A tryptophan, its broad indole ring exposed on a helix, is the landmark of this site on 2-amino-4-hydroxy-6-hydroxymethyldihydropteridine pyrophosphokinase, a folate biosynthesis enzyme from unclassified Gammaproteobacteria. Every structure and binding effect described here is computed, not measured.

The target sequence is: MEFNHMPKEVFLGLGSNQGDSVSILRLAAWELSEISECEILGSSIWKTTPEGFSESVPDFFNAVVRIITDMTPEKLLDFVLSIETQLGRSSSQKFCHYRSRLIDIDIIDFGGLISDSDQLTLPHPRAHLRQFVLRPLLEISPDFKFPNMRESLEYLLDLAEDNRMSRISPLILSE

The starting design, a 65-residue minibinder, is: RRRRRARRRRRAVRIMASMFERNGVKMTVEELSKMTNEELLEIMEKFLEKIGLPGLLPVFKRWLQ

That tryptophan is the target's Trp30, with hydrophobic Leu27 and acidic Glu31 and Glu34 nearby. The binder faces them with its first and fourth helices. Each round mutates the baseline, the best design so far, and is judged against it. Mutated residues always belong to the binder, and the partners they touch to the target.

Round 1 combines L53Q, P58G and W63Y. Leu53, in a loop, grazes the target's Ser90 and Leu102. On helix 4, Pro58 has no lasting partner, while Trp63 rests against Trp30 and hydrogen-bonds to Glu31. The predicted effect is strongly positive, and all three mutations enter the baseline. Tyr63 keeps both interactions and also lies against Glu31 and Glu34, whereas Gln53 makes only faint contacts and Gly58 no steady ones. The binder's Ala12 now meets Trp30 too. The smaller ring may let the helices settle better, but the credit cannot be divided.

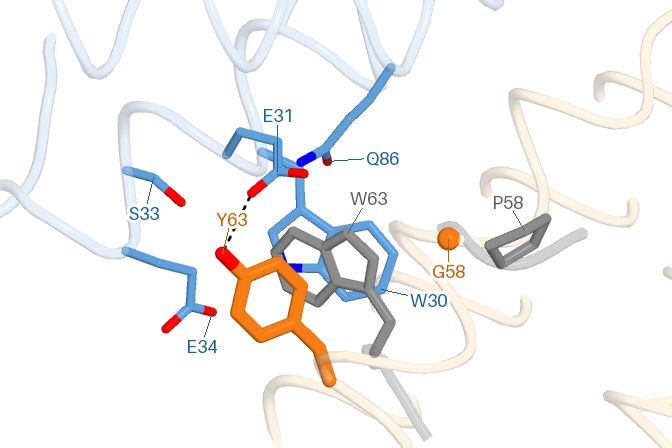
W63Y and P58G near the target's Trp30, Glu31, Ser33, Glu34 and Gln86, with old side chains gray, new ones orange and target residues blue. Here and below, any dashes link polar atoms that lie close in one sampled model; only those that persist from model to model count as bonds in the text.

Round 2 tries I15L, N23Y and F60H. Ile15 on helix 1 and Phe60 on helix 4 both press against the target's Leu27 and Trp30, and Asn23 brushes Asp20. The predicted effect is strongly negative. Leu15 trades Leu27 for Arg26 and Leu173, His60 loses Trp30, and Tyr23 leans on Asp20. Poorer coverage of the hydrophobic patch is a plausible cause.

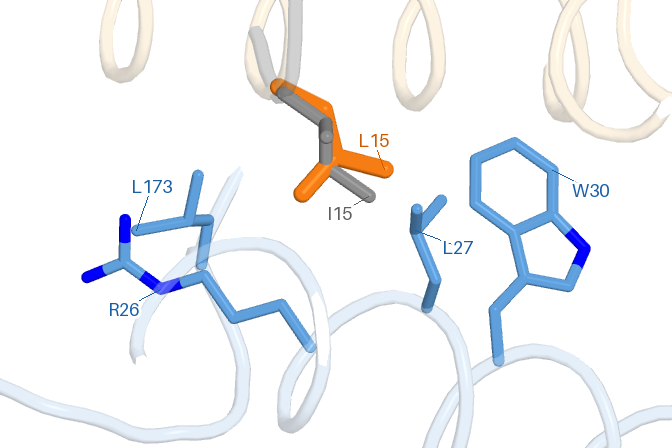
I15L among the target's Arg26, Leu27, Trp30 and Leu173.

Round 3 makes one mutation, R62Q, on helix 4. Arg62 forms a salt bridge with the target's Glu31 and a hydrogen bond with Gln86. The predicted effect is negative. Gln62 only skims both partners, which suggests that arginine's reach and positive charge are useful at this acidic spot.

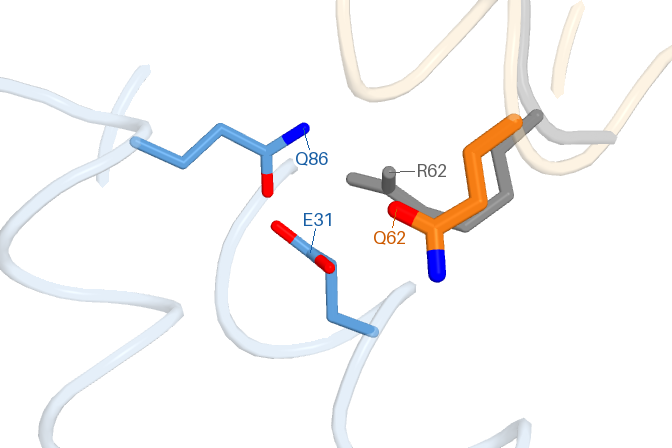
R62Q beside the target's Glu31 and Gln86.

Round 4 brings together A12Y, I15L and R62S. Ala12 touches the target's Trp30, Ile15 covers Leu27 and Trp30, and Arg62 holds Glu31 and Gln86. A large negative effect is predicted. The binder cannot be placed reliably, so its new contacts are unknown. Tyrosine may crowd the space that alanine occupied, and serine cannot form a salt bridge.

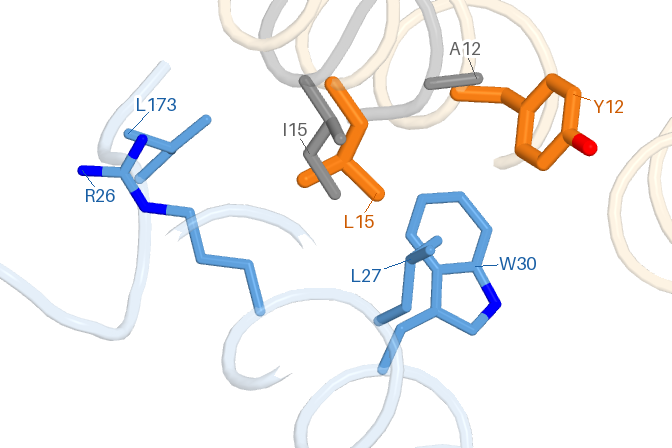
I15L and A12Y with the target's Arg26, Leu27, Trp30 and Leu173.

Round 5 tests F60L alone, replacing the ring that spans the target's Leu27 and Trp30. Here the predicted effect is negative. Leu60 retains only Leu27, and the binder's neighbouring Val59 also loses touch with Trp30. Hydrophobicity alone seems insufficient: the longer, flat phenylalanine probably fills this space better.

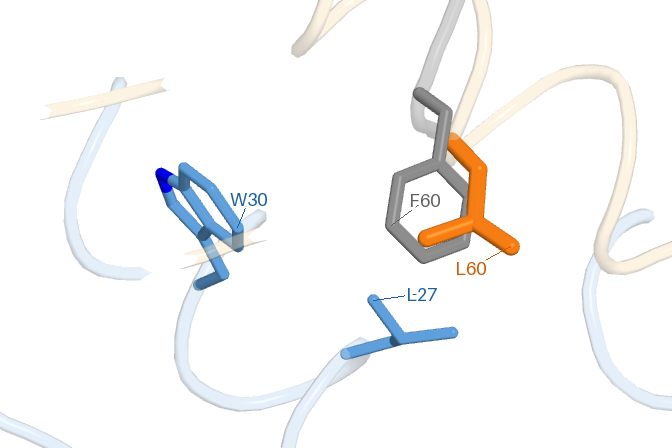
F60L facing the target's Leu27 and Trp30.

Round 6 introduces I15G, G55I and Y63M. Ile15 sits on the target's Leu27 and Trp30, Gly55 on helix 4 lies near Gln86 and Arg89, and Tyr63 engages Trp30, Glu31 and Glu34. The effect is predicted to be strongly negative. Gly15 gives up both hydrophobic partners, Met63 keeps only Trp30, and Ile55 meets Gln86. Lost packing is a likely cause, and glycine also tends to destabilize helices.

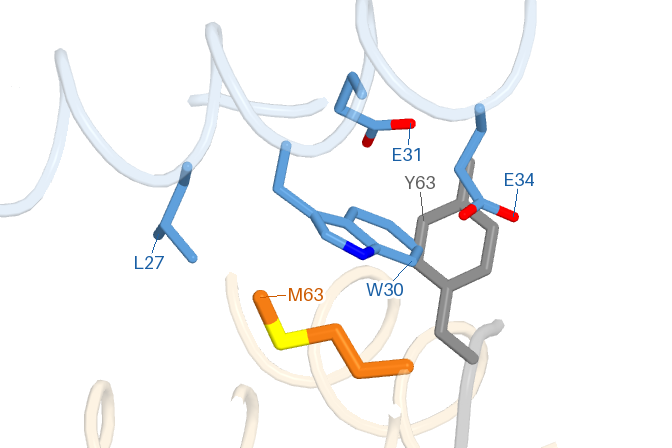
Y63M with the target's Leu27, Trp30, Glu31 and Glu34.

Round 7 applies Q53Y, G55A and F60L. Gln53 lightly touches the target's Gly19, Asp20, Ile24 and Leu102, Gly55 grazes Gln86 and Arg89, and Phe60 covers Leu27 and Trp30. The predicted effect is large and negative. Tyr53 settles against Gly19 and Leu102 and Ala55 adds little, while Leu60 loses Trp30 and scarcely reaches Leu27. Since F60L alone costs less, the other mutations probably add to the damage.

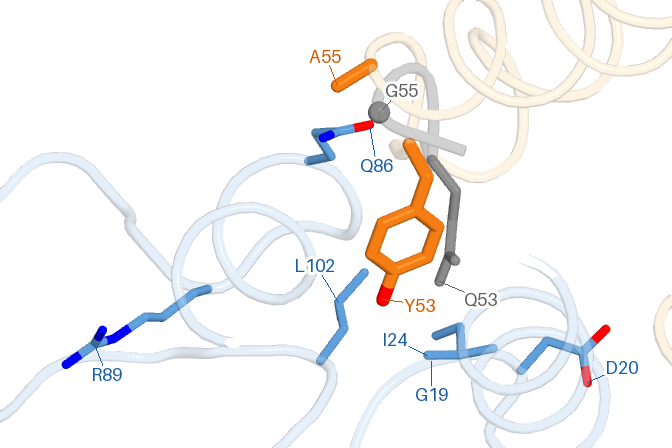
Q53Y and G55A near the target's Gly19, Asp20, Ile24, Gln86, Arg89 and Leu102.

Round 8 combines R4A, G55E and F60Q. Arg4 on helix 1 has no regular partner, Gly55 is close to the target's Gln86 and Arg89, and Phe60 lies on Leu27 and Trp30. The prediction is a strongly negative effect. No dependable arrangement of the complex emerges, so contacts cannot explain it, although polar glutamine would be expected to suit the hydrophobic patch poorly.

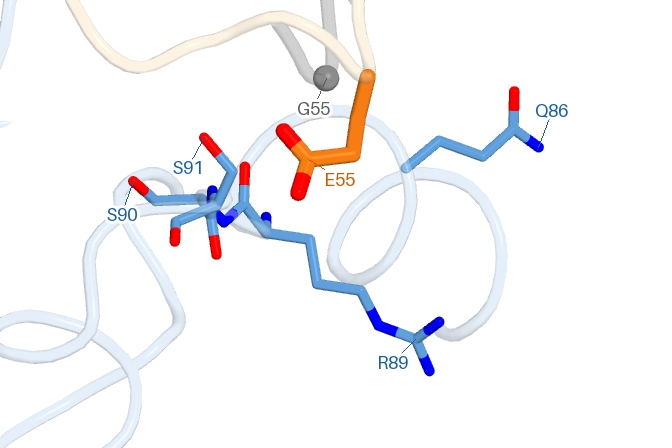
G55E with the target's Gln86, Arg89, Ser90 and Ser91.

Round 9 makes the single mutation R8H on helix 1, where Arg8 forms a salt bridge with the target's Glu34. The predicted effect is positive, and His8 joins the baseline. It hydrogen-bonds to Glu34 and lies against both that residue and Trp30. Farther away, the binder's Gln53 gains a hydrogen bond to the backbone of Asp20. A compact ring that serves both an aromatic and an acidic neighbour appears to be worth more here than the salt bridge.

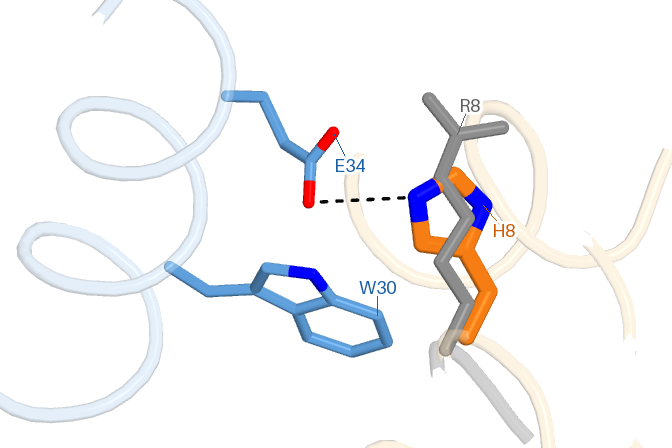
R8H beside the target's Trp30 and Glu34.

Round 10 tries H8N, Q53L and G55Q. His8 touches the target's Trp30 and Glu34, Gln53 engages Gly19 and Asp20, and Gly55 skims Gln86, Leu87 and Arg89. The predicted effect is about neutral, so the baseline stands. Asn8 loses Glu34 and Leu53 loses the bond to Asp20, but Gln55 rests on Leu87 and hydrogen-bonds to its backbone. Gains and losses may cancel.

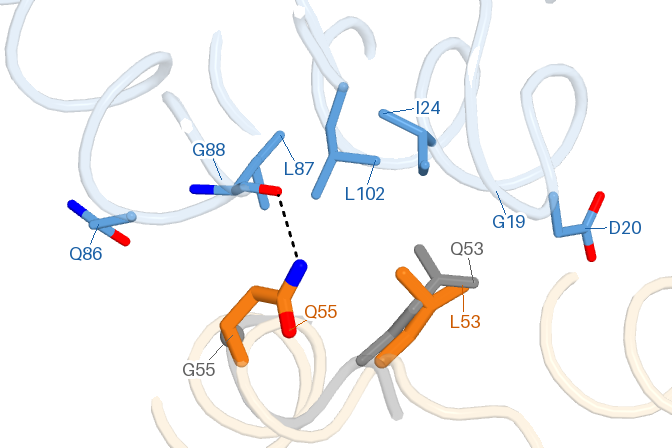
G55Q and Q53L near the target's Gly19, Asp20, Gln86, Leu87 and Leu102.

Round 11 introduces R14K, R22H and Y63F. On helix 1, Arg14 lies along the target's tail, Leu173 to Glu175, bonding to its backbone, and Arg22 pairs with Asp20 and touches Val22. Tyr63 hydrogen-bonds to Glu31. Together they have a strongly negative predicted effect. Lys14 loses Glu175, His22 loses the salt bridge, and Phe63 keeps its packing but lacks the hydroxyl for Glu31. Several polar losses probably accumulate, even though the lysine and phenylalanine swaps look conservative.

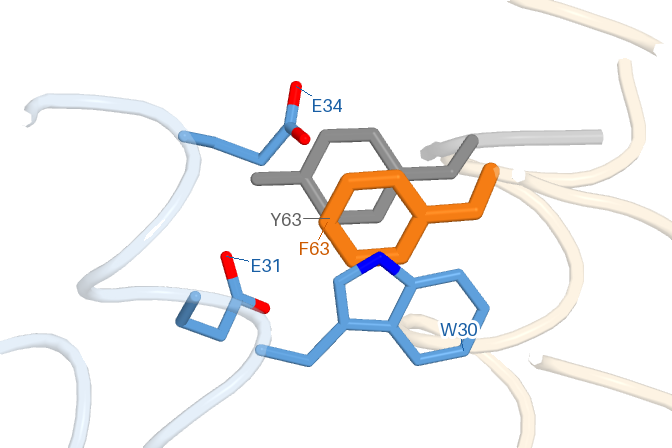
Y63F with the target's Trp30, Glu31 and Glu34.

Round 12 applies R10H, A12D and L56A. Arg10 forms a salt bridge with the target's Glu175, Ala12 touches Trp30, and Leu56 on helix 4 nestles among Ile24, Leu27 and Leu87. The predicted effect is strongly negative. His10 touches Glu175 without the bridge, Asp12 puts a charge against Trp30, and Ala56 makes only glancing contacts. Any of these could contribute.

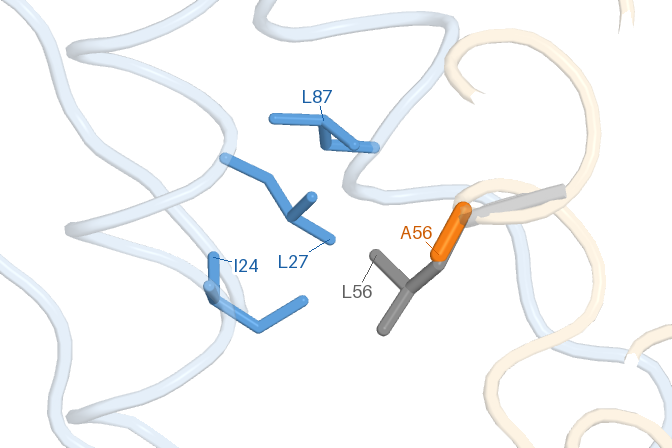
L56A among the target's Ile24, Leu27 and Leu87.

Round 13 combines R14A, M19F and G55P. Arg14 holds the target's tail, Met19 on helix 1 rests on Ser23, and Gly55 skims Gln86, Leu87 and Arg89. A negative effect is predicted. Ala14 keeps only Leu173, Phe19 adds Asp20, and Pro55 meets Arg89. Meanwhile the binder's His8 slips off Trp30 and its Leu56 off Ile24, so the new contacts may come at the expense of central ones.

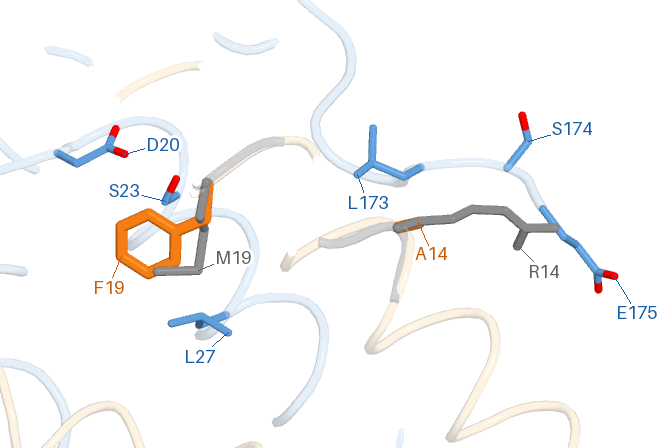
R14A and M19F with the target's Asp20, Ser23, Leu27 and Leu173 to Glu175.

Round 14 tests M19T, R22F and G55N. Met19 touches the target's Ser23, Arg22 pairs with Asp20, and Gly55 sits near Leu87 and Arg89. The predicted effect is large and negative. Thr19 hydrogen-bonds to Ser23 and Asn55 to the backbone of Leu87 and Arg89, but Phe22 cannot keep the salt bridge, and the binder's Val59 loses Trp30. The added hydrogen bonds apparently fail to repay such losses.

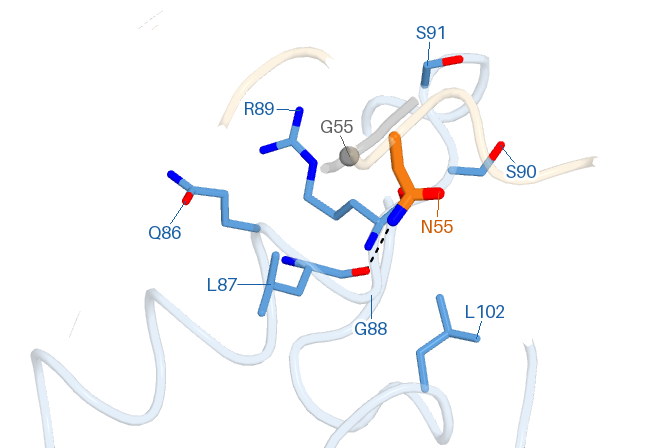
G55N beside the target's Gln86 to Ser91 and Leu102.

Round 15 tries R14L, N23Y and G55Q. Arg14 bonds to the backbone of the target's Ser174 and Glu175, Asn23 hydrogen-bonds to Asp20, and Gly55 lightly touches Gln86, Leu87 and Arg89. The effect is predicted to be positive, and all three are carried forward. Leu14 lies against Leu173 and Ser174, Tyr23 leans on Asp20, and Gln55 again touches Leu87 and bonds to its backbone. Packing around the rim may outweigh the lost hydrogen bonds, though no mutation is isolated. N23Y also appears in round 2, which suggests that its companions caused the decline there.

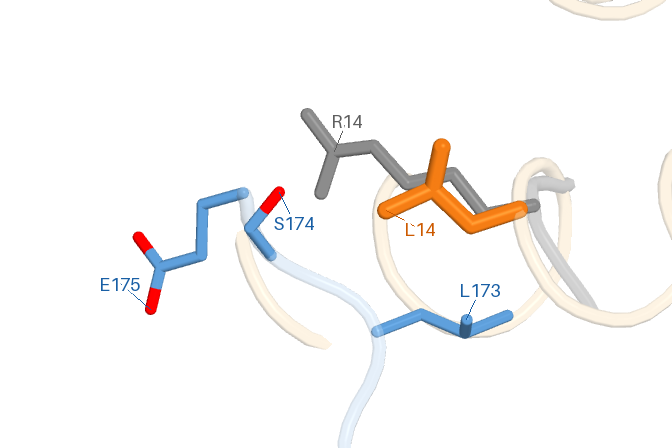
R14L along the target's Leu173, Ser174 and Glu175.

Round 16 introduces R10I, L56F and R62K. Arg10 now only grazes the target's Glu175, Leu56 covers Ile24 and Leu27, and Arg62 holds Glu31 and Gln86. The predicted effect is negative. Ile10 remains marginal, Phe56 adds Leu87, and Lys62 keeps the salt bridge but loses Gln86. The binder's His8 also leaves Trp30, and its Gln53 leaves Gly19 and Asp20. Lysine may be unable to serve both partners, and the bulkier Phe56 may shift the binder.

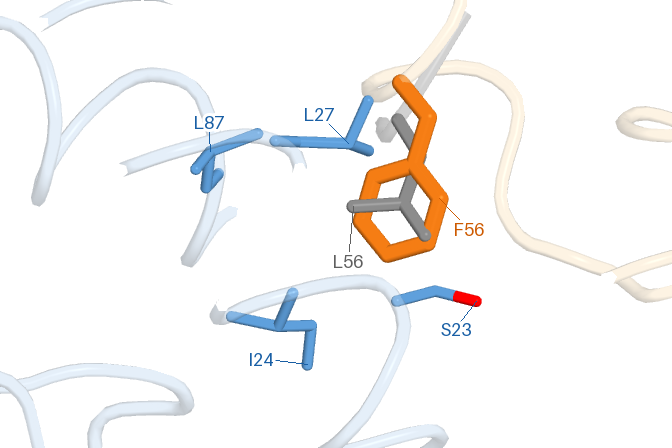
L56F among the target's Ser23, Ile24, Leu27 and Leu87.

Round 17 applies G58S, V59H and Y63H, all on helix 4. Gly58 brushes the target's Gln86, Val59 sits against Leu27, Trp30 and Glu31, and Tyr63 spans Trp30, Glu31 and Glu34. A strongly negative effect is predicted. Ser58 finds no stable partner. Both histidines hydrogen-bond to Glu31, but His59 trades Leu27 and Trp30 for Gln86 and Leu87, and the binder's Phe60 loses Trp30. The likely cost is the weakened hydrophobic centre.

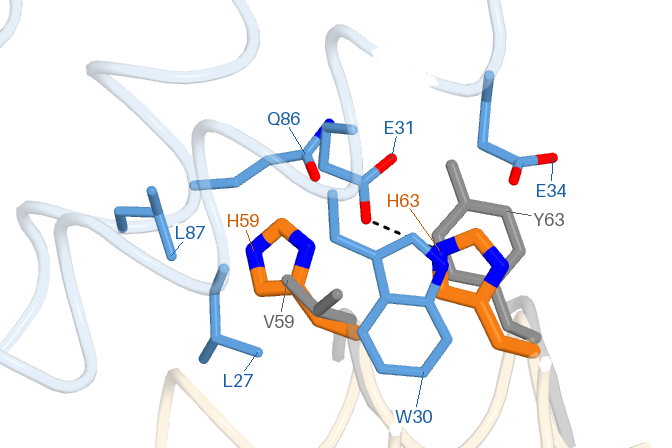
V59H and Y63H with the target's Leu27, Trp30, Glu31, Glu34, Gln86 and Leu87.

The best design overall comes from round 15 and carries R8H, R14L, N23Y, L53Q, G55Q, P58G and W63Y. Their combined predicted effect relative to the start is strongly positive, and the interface is modelled with confidence.

Its sequence is: RRRRRARHRRRAVLIMASMFERYGVKMTVEELSKMTNEELLEIMEKFLEKIGQPQLLGVFKRYLQ

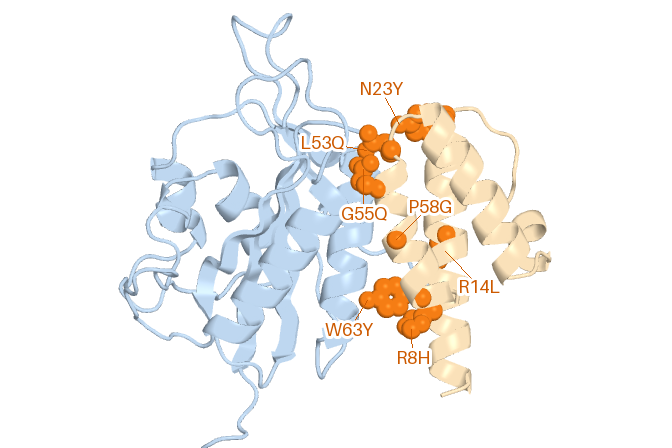
The final complex, with the target pale blue, the binder pale orange and side chains that differ from the start as orange spheres.

The predictions favor a binder that surrounds the target's Trp30 and Leu27 with well-fitted hydrophobic side chains: a small Ala12, aliphatic Ile15, Leu56 and Val59, and an aromatic Phe60. Where that patch meets the target's Glu31 and Glu34, they favor rings that can also hydrogen-bond, as the binder's His8 and Tyr63 do. Arginine is preferred at binder position 62, where it reaches both Glu31 and Gln86, and probably at 22, opposite Asp20. Single mutations support the choices at positions 8, 60 and 62, while the rest are inferred from combinations.

At the rim, the favored design uses Leu14 and Tyr23 for packing and Gln53 and Gln55 for hydrogen bonds to the target's backbone. The predictions argue against shrinking the central hydrophobic residues, making them polar or charged, crowding position 12, or giving up the salt bridges at 22 and 62, even in return for extra contacts at the edge.